# Fitting a helical minibinder to a monooxygenase surface

The target is an antibiotic biosynthesis monooxygenase from Bacillota, or possibly one domain of it: MIKVVAKAKLKPGIAVEDYLVQARELVAETRKEEGCITYALHQDINDPSVVTMLEEWVDEEALNRHGQAEHVKRIVPGLKELRESSEINIYKEVE

The starting binder has 81 residues: QNPYPNFLKPGMSMEEAAAEARRYAEFLYRRIRDDEELRAGIRAGFRQIKRFIRRRGGSDREFEALVAEFKAARAEEAARQ

Modelled complex:
């Protein structure tokens, strides 16, 4: 199983709801992907301008297909315009 | 709602779970005719495997092993068509 932590800091003045308006379709379409186990947007409880997508993928192939998905290519550019910065970390559980 | 059978029950051994994953792959490929329904059944299969491994306190290695059994059964069924 592959876990992804996709953290984003929103630009000053952007409310998380403005991000959610655009993100809801991405979440709905991504959850239909064959190898998607978990895909959910979270907000930092100490910093309301920080949002994080917490993801679980069955394997790396599923994550790679996600990166090439039509809904990702269509929706993600608009989300990137709302972000001041982002950090994506990809993990596999250690034994 | 998931319309697909919950093929993994609490208390199954890994061997029993692998056998049920194979039966579920047979169900999907022999009973499901619509491509979108087949894809949804496959997603449900992976999510059931994750839930089963989590509930038994299983490792990621056990998750990957059961996923590999399910994928192998799917490939075998696809080759029969």
């Amino acid at each position: 199983m592959i876990k992804v932590v996709a953290k984003a800091k929103l630009k000053p003045g952007i409310a998380v709801e403005d991000y959610l308006v655009q993100a809801r379709e991405l979440v709905a379409e991504t959850r239909k992907e064959e190898g998607c186990i978990t895909y959910a947007l979270h907000q930092d409880i100490n910093d309301p301008s920080v949002v994080t997508m917490l993801e679980e993928w069955v394997d790396e192939e599923a994550l790679n297909r996600h990166g090439q998905a039509e809904h990702v290519k269509r929706i993600v550019p608009g989300l990137k315009e709302l972000r001041e910065s982002s950090e994506i970390n990809i993990y596999k559980e250690v034994e | 709602q998931n319309p697909y059978p919950n093929f993994l029950k609490p208390g199954m051994s890994m061997e029993e779970a692998a056998a049920e994953a194979r039966r579920y792959a047979e169900f999907l490929y022999r009973r499901i005719r619509d491509d979108e329904e087949l894809r949804a059944g496959i997603r449900a299969g992976f999510r059931q495997i994750k839930r089963f491994i989590r509930r038994r306190g299983g490792s990621d290695r056990e998750f990957e092993a059961l996923v590999a059994e399910f994928k192998a059964a799917r490939a075998e069924e696809a080759a029969r068509q």

The site on the target includes the stretch from Arg31 to Ile37, the nearby Glu56, Val58 and Asp59, and both chain ends, Met1 and Lys92 to Glu95. The binder meets it with helices 2 and 3. All structures and binding effects described here are computed, and none is measured in a laboratory. Each mutant is compared with the parent sequence, the best design up to that point, and its substitutions carry forward only if it ranks higher.

## Helix 3 and its surroundings

What does K71E do in binder helix 3, where Lys71 forms a salt bridge with the target's Asp59?

Prediction: The modelled interaction gets much weaker, and the binder has no reliable placement. Glutamate would put a negative charge beside the target's aspartate, probably turning attraction into repulsion.

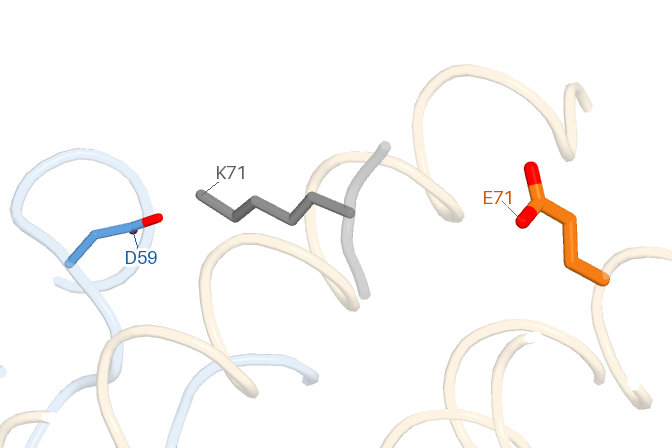
K71E overlaid on the parent's pose near target Asp59, with the old side chain in gray, the new one in orange and the target in blue. These views use one predicted model apiece and draw its polar contacts as dashes; the description keeps to bonds found in a majority of the models.

How do R47I, E64K and K71Y fare together? Binder Arg47 hydrogen-bonds to the backbone of target Arg31 and Cys36, while Glu64 and Lys71 pair with target Lys92 and Asp59.

Prediction: The mutant ranks about level, so the parent sequence stays. Ile47 only grazes target Ile37, and Lys64 target Met1, but Tyr71 hydrogen-bonds to target Asp59. Among other shifts, binder Arg39 gains contact with target Glu34, and binder Asp60 loses its bridge to target Lys92. The gains may offset the losses.

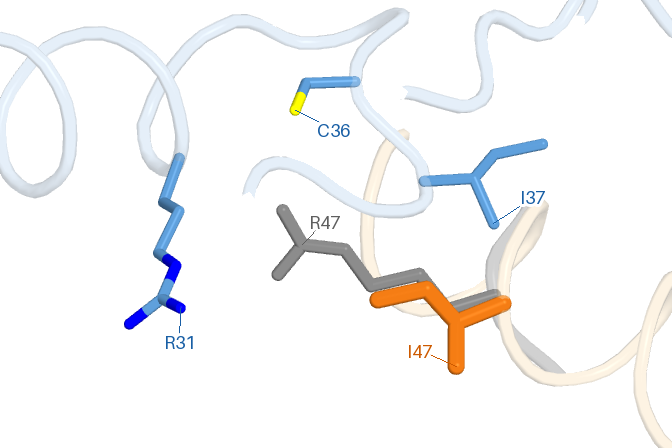
R47I beside target Arg31, Cys36 and Ile37.

What follows from R61S and R74L, which replace helix 3 arginines paired with target Glu95 and Glu34, respectively?

Prediction: The pair is expected to reduce affinity sharply, and no dependable complex emerges. Neither new side chain can form a salt bridge, a likely cost on this acidic surface, although their separate effects are unknown.

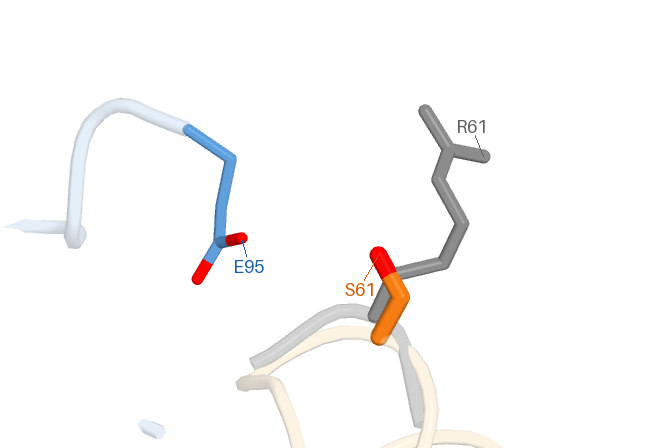
R61S beside target Glu95.

What about A18L and R30E in helix 1 with A65E in helix 3, all at positions without steady target contact?

Prediction: By the model, this mutant is far less likely to bind, and its position is uncertain. The contacts do not explain why, though a change in the binder's own packing or charge is possible.

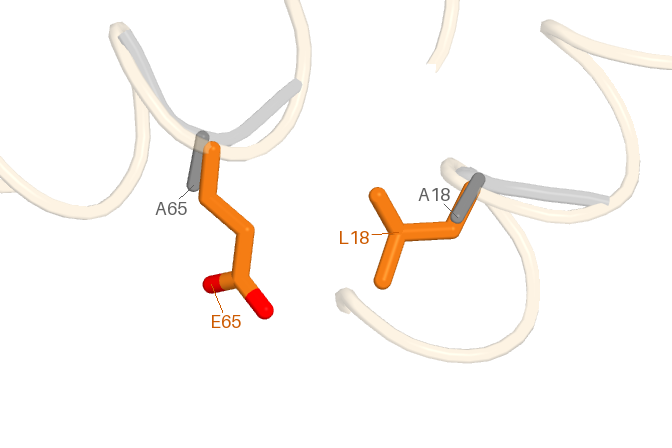
A18L and A65E overlaid on the parent's pose, with no target residue near enough to draw.

Binder Phe63, in helix 3, rests against target Met1, Ile37 and Val58. What happens with F63A?

Prediction: The mutant ranks far lower and cannot be docked with confidence. Alanine's methyl group probably leaves a gap where the ring covers these hydrophobic side chains.

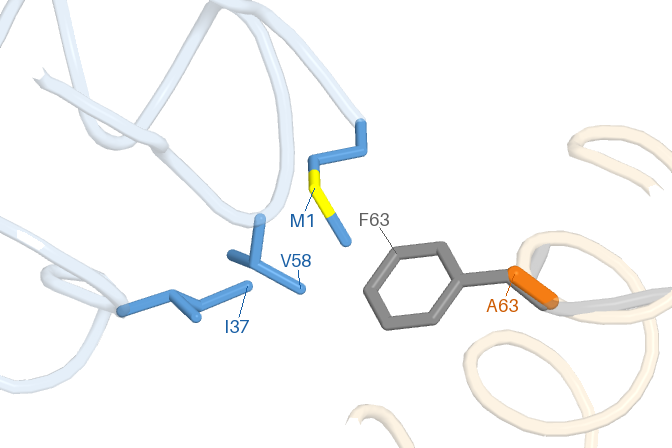
F63A overlaid on the parent's pose, with target Met1, Ile37 and Val58.

## Helix 2 and the loop that follows it

How does the binder respond to Y4F and S59R, at loop positions that make no lasting contact with the target?

Prediction: The modelled interaction gets stronger, and this mutant becomes the parent sequence. Arg59 lies against target Glu93, forms a salt bridge with it and hydrogen-bonds to the backbone of target Val94. Phe4 has no steady partner on the target, and some contacts elsewhere lapse, including binder Asp60's bridge to target Lys92. The new hold on the target's tail is the likelier cause, though neither substitution is tested alone.

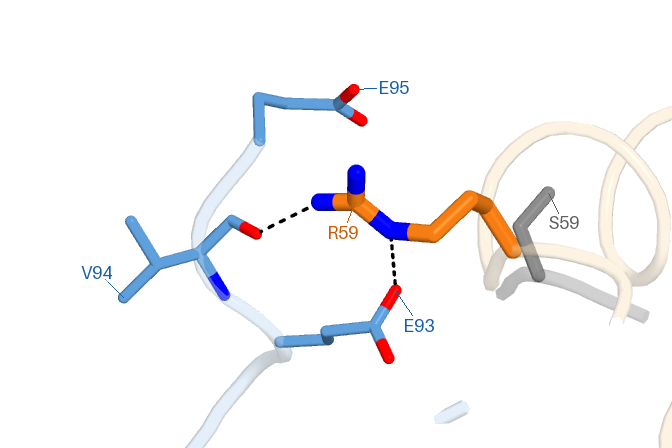
S59R beside target Glu93, Val94 and Glu95.

What comes of combining K50N, R61K and F63W? Binder Lys50 touches target Met1 and pairs with target Glu56, Arg61 now only brushes target Glu95, and Phe63 covers target Met1, Ile37 and Val58.

Prediction: Expected affinity falls steeply, with no clear binding arrangement. The lost charge at position 50 or the larger ring at 63 could each contribute.

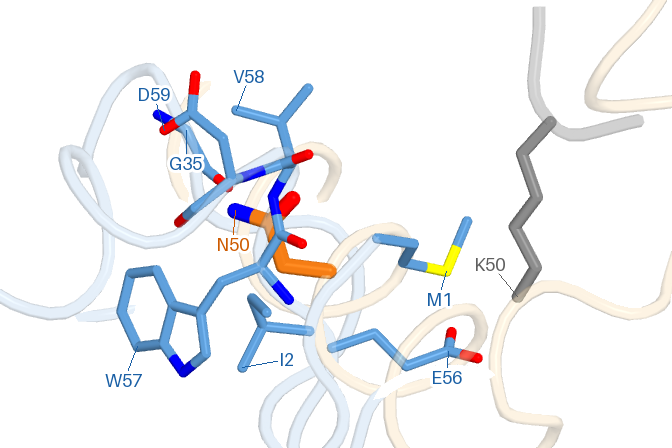
K50N overlaid on the parent's pose, with target residues including Met1, Glu56 and Val58.

What does R47Q do alone, given that binder Arg47 now hydrogen-bonds to the backbone of target Cys36 and Ile37?

Prediction: The ranking is essentially unchanged, and the parent sequence is retained. Gln47 makes only glancing contact with those two residues, which suggests that arginine's hydrogen bonds here are dispensable.

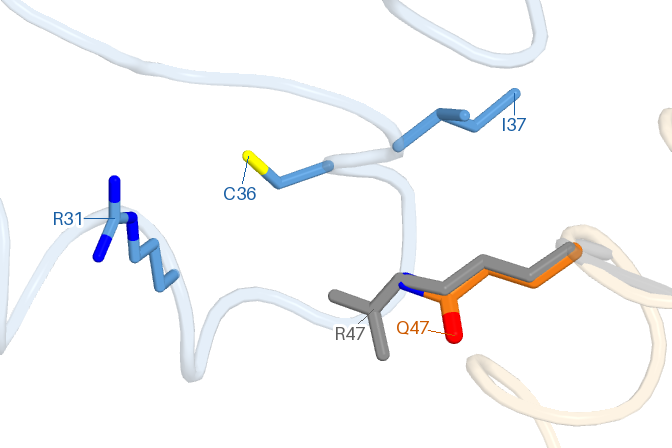
R47Q beside target Arg31, Cys36 and Ile37.

Binder Ile42 leans on target Glu34, while Lys50 and Lys71 pair with target Glu56 and Asp59. What is the effect of I42E, K50F and K71W?

Prediction: The model finds binding much less likely and offers no trustworthy pose. Removing both lysines while adding an acid near target Glu34 plausibly spoils the charge match.

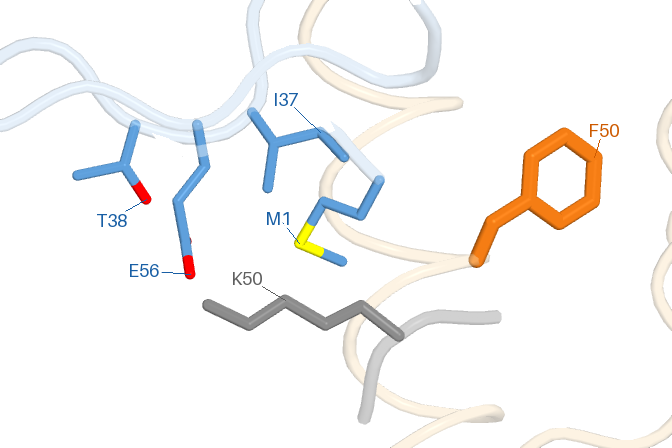
K50F overlaid on the parent's pose, with target Met1, Ile37, Thr38 and Glu56.

How do I42A, F46W and R59P fare? Binder Ile42 touches target Glu34, Phe46 lies across target Glu34, Gly35 and Val58, and Arg59 holds target Glu93 and Val94.

Prediction: This mutant ranks much lower, and its placement is unresolved. Alanine offers less surface, tryptophan may crowd the target's loop, and proline removes a charge while restricting the binder's backbone. Any of these could be responsible.

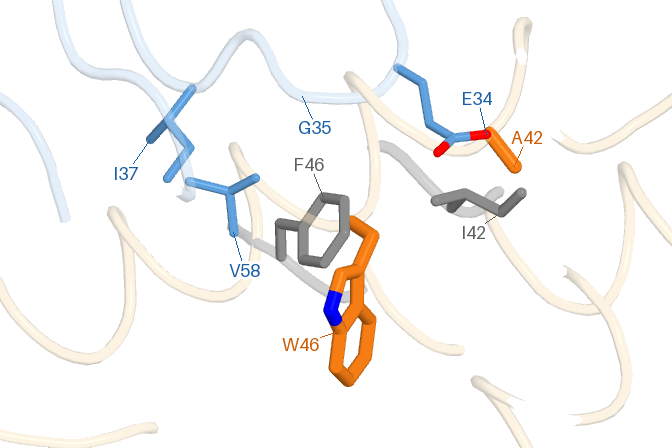
F46W and I42A overlaid on the parent's pose, with target Glu34, Gly35, Ile37 and Val58.

What happens when R47Q is joined by K50A and E69V? Binder Arg47 bonds to the backbone of target Cys36 and Ile37, Lys50 meets target Met1 and Glu56, and Glu69 in helix 3 has no steady target contact.

Prediction: The combination is expected to enhance affinity greatly and becomes the parent sequence. Gln47 hydrogen-bonds to the backbone of target Cys36 and rests on target Ile37. Ala50 skims target Met1 and Ile37, Val69 stays out of the interface, and binder Arg54 takes over the salt bridge to target Glu56. A small residue at 50 may give Arg54 room. R47Q alone changes little, so the gain seems to need at least one of the other substitutions.

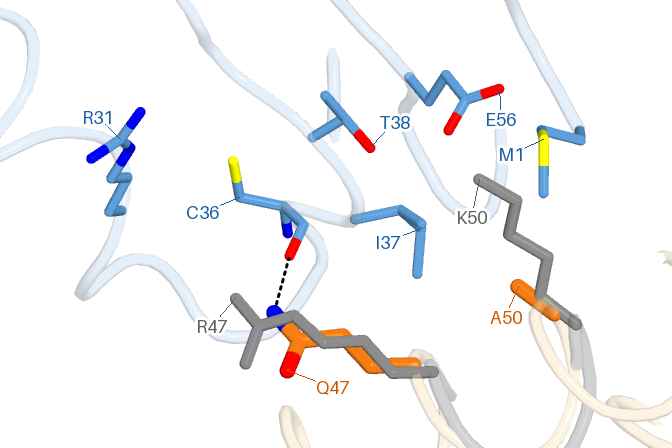
R47Q and K50A with target Met1, Arg31, Cys36, Ile37, Thr38 and Glu56.

## The target's chain ends and Glu34 loop

What does D60E do in helix 3, where binder Asp60 sits against target Met1 and Glu93 and makes hydrogen bonds involving the backbone with both?

Prediction: The modelled interaction becomes far weaker, leaving no convincing pose. Since the charge is the same, the extra methylene probably carries the carboxylate out of a closely fitted position.

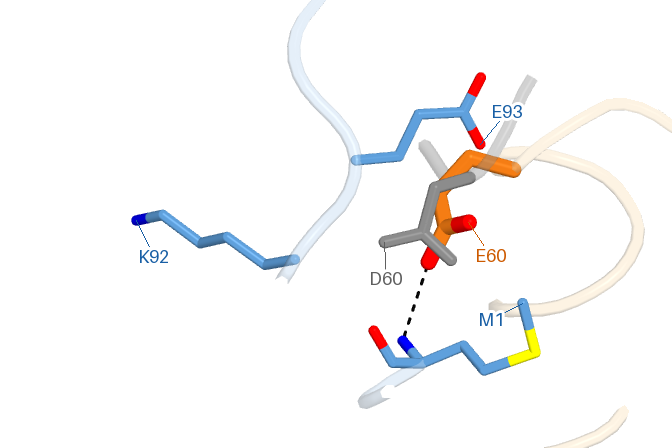
D60E beside target Met1, Lys92 and Glu93.

What about F46L, R59S and A78R? Binder Phe46 covers target Glu34, Gly35 and Val58, Arg59 engages target Glu93 and Val94, and Ala78 has no regular target partner.

Prediction: The mutant ranks far below the parent sequence. Leu46 reaches only target Val58, Ser59 hardly meets target Glu93, and Arg78 adds no steady contact. Binder Asp60 also ends up near the like charge of target Glu93. Reduced packing and poorer charge balance may both matter.

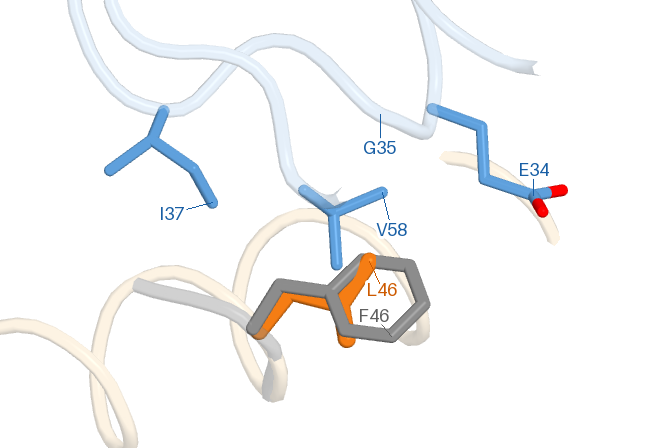
F46L beside target Glu34, Gly35, Ile37 and Val58.

Binder Ile42 and Val67 touch target Glu34 and Val58, respectively. How do I42R and V67W affect the complex?

Prediction: Binding is much less likely by the model, which cannot settle on a pose. Arginine could in principle pair with the target's glutamate, but either larger side chain may be too bulky for its space.

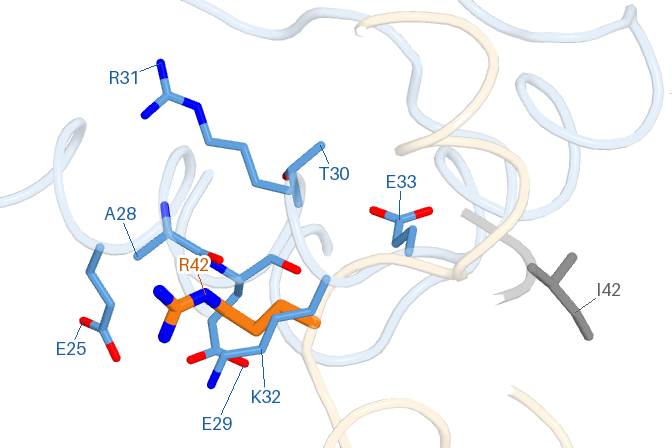
I42R overlaid on the parent's pose, with target residues including Arg31, Lys32 and Glu33.

What do R43Y and D60Y bring? Binder Arg43 hydrogen-bonds to the backbone of target Arg31 and Lys32 and touches target Glu34, while Asp60 meets target Met1 and Glu93.

Prediction: They are expected to reduce affinity greatly, and the bound geometry is uncertain. Tyrosine probably cannot reproduce arginine's bonds at the end of the target's helix, or fit where the short aspartate sits.

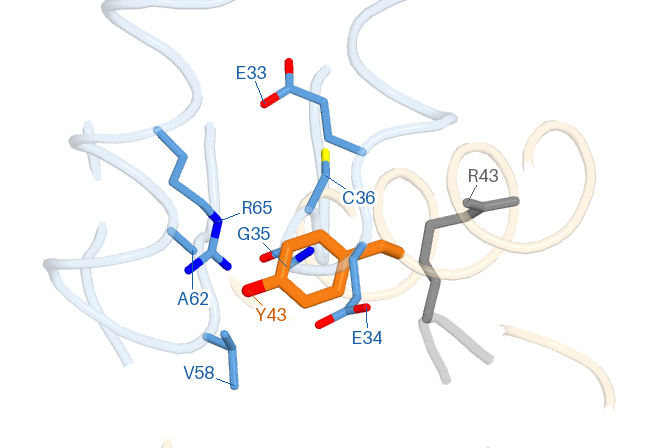
R43Y overlaid on the parent's pose, with target residues including Glu33, Glu34 and Gly35.

What does F63W do by itself, with binder Phe63 now resting on target Met1 and Val58?

Prediction: The ranking drops a long way, and no reliable complex forms. With alanine also disfavored, this patch seems to suit a ring of phenylalanine's size and shape.

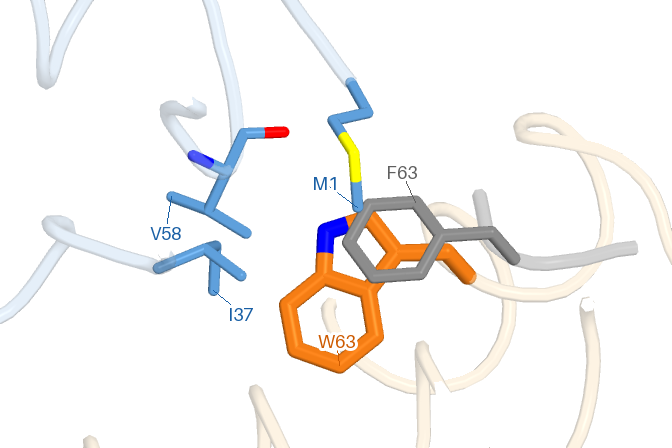
F63W overlaid on the parent's pose, with target Met1, Ile37 and Val58.

How do F46R and R59K fare, replacing the binder's ring on target Glu34, Gly35 and Val58 and its arginine at target Glu93 and Val94?

Prediction: The modelled interaction weakens greatly, without a well-defined pose. Arginine at 46 would bring charge to a partly nonpolar contact, and lysine at 59 may not match arginine's hydrogen bonding despite keeping its charge.

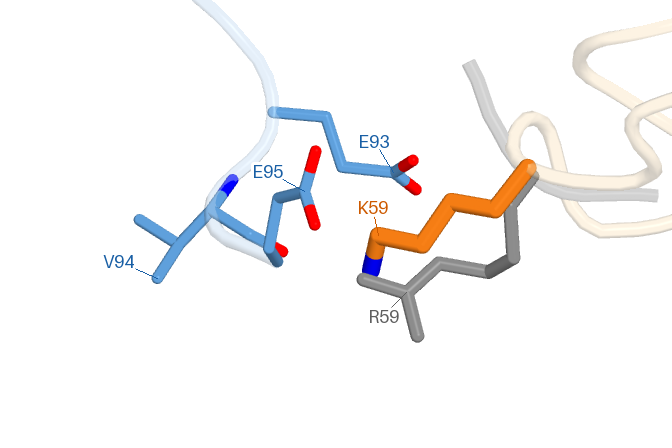
R59K overlaid on the parent's pose, with target Glu93, Val94 and Glu95.

## Helix 1 and the helices facing the target

What is the effect of F27W in helix 1, where binder Phe27 makes no consistent target contact?

Prediction: This mutant ranks higher and becomes the parent sequence. Trp27 also stays out of the interface, but binder Asp60 regains its salt bridge with target Lys92. Direct contacts do not explain the gain; the larger ring may adjust how the binder's helices pack.

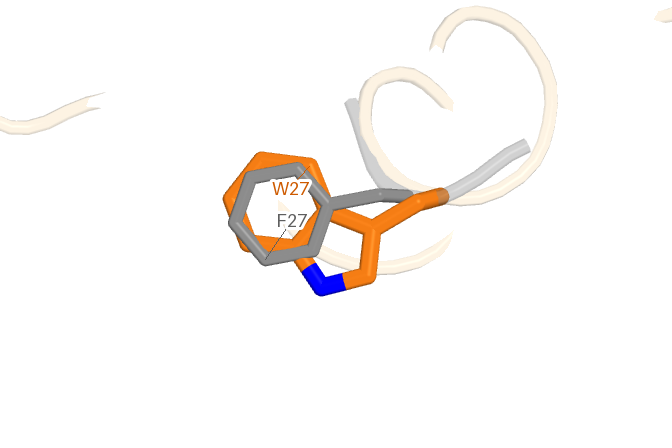
F27W, with no target residue close enough to draw.

What follows from F46L, V69E and R74L? Binder Phe46 spans target Glu34, Gly35 and Val58, Val69 lacks a steady target contact, and Arg74 pairs with target Glu34.

Prediction: A large reduction in affinity is expected. Leu46 keeps only target Val58, and neither Glu69 nor Leu74 holds the target. Binder Gln47 loses its packing against target Ile37, and binder Asp60 and Glu64 lose their bridges to target Lys92. Releasing target Glu34 may loosen the wider interface, though the three effects cannot be separated.

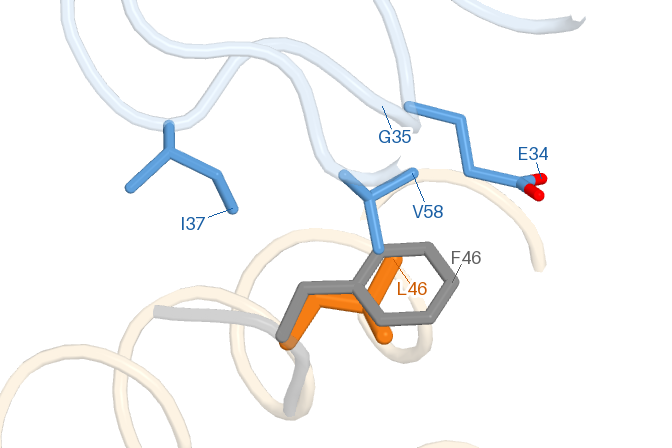
F46L with target Glu34, Gly35, Ile37 and Val58.

## The whole interface

The best design carries Y4F, F27W, R47Q, K50A, S59R and E69V, ranks far above the start and has a confidently predicted interface: QNPFPNFLKPGMSMEEAAAEARRYAEWLYRRIRDDEELRAGIRAGFQQIARFIRRRGGRDREFEALVAVFKAARAEEAARQ

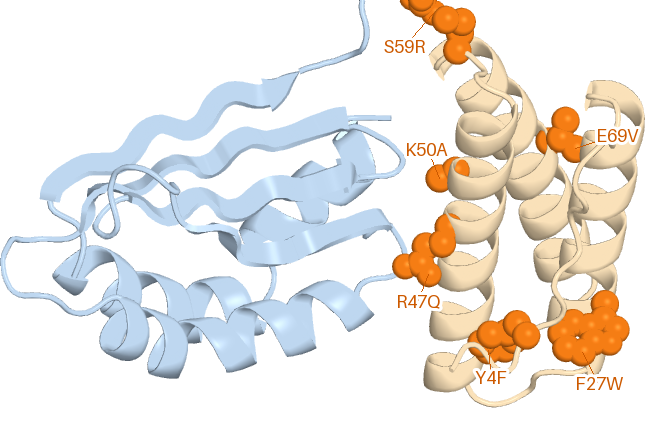
The final complex, with the target in pale blue, the binder in pale orange and side chains that differ from the start as orange spheres.

The predictions favor a closely fitted hydrophobic center on target Met1, Gly35 and Val58. Binder Phe63 has the clearest support, since both a smaller and a larger replacement rank far lower on their own. Binder Phe46, Ile42 and Val67 also appear worth keeping, although they change only alongside other positions.

Around that center, the predictions favor positive binder side chains facing the target's acids: Arg54 to Glu56, Arg59 to Glu93, Arg61 to Glu95, Lys71 to Asp59 and Arg74 to Glu34. A hydrogen-bonding tyrosine may also serve at 71. Binder Arg43 and Gln47 bond to the target's backbone, with position 47 tolerant of change, and a small residue at 50 may help. At the target's Met1 and Lys92, the favored design uses acids, the short Asp60 together with Glu64.

The changes to avoid, by the model, are an acid at binder position 71, a longer side chain at 60 and a resized side chain at 63. Combinations that replace Phe46 or remove the arginines facing the target's glutamates are disfavored as well.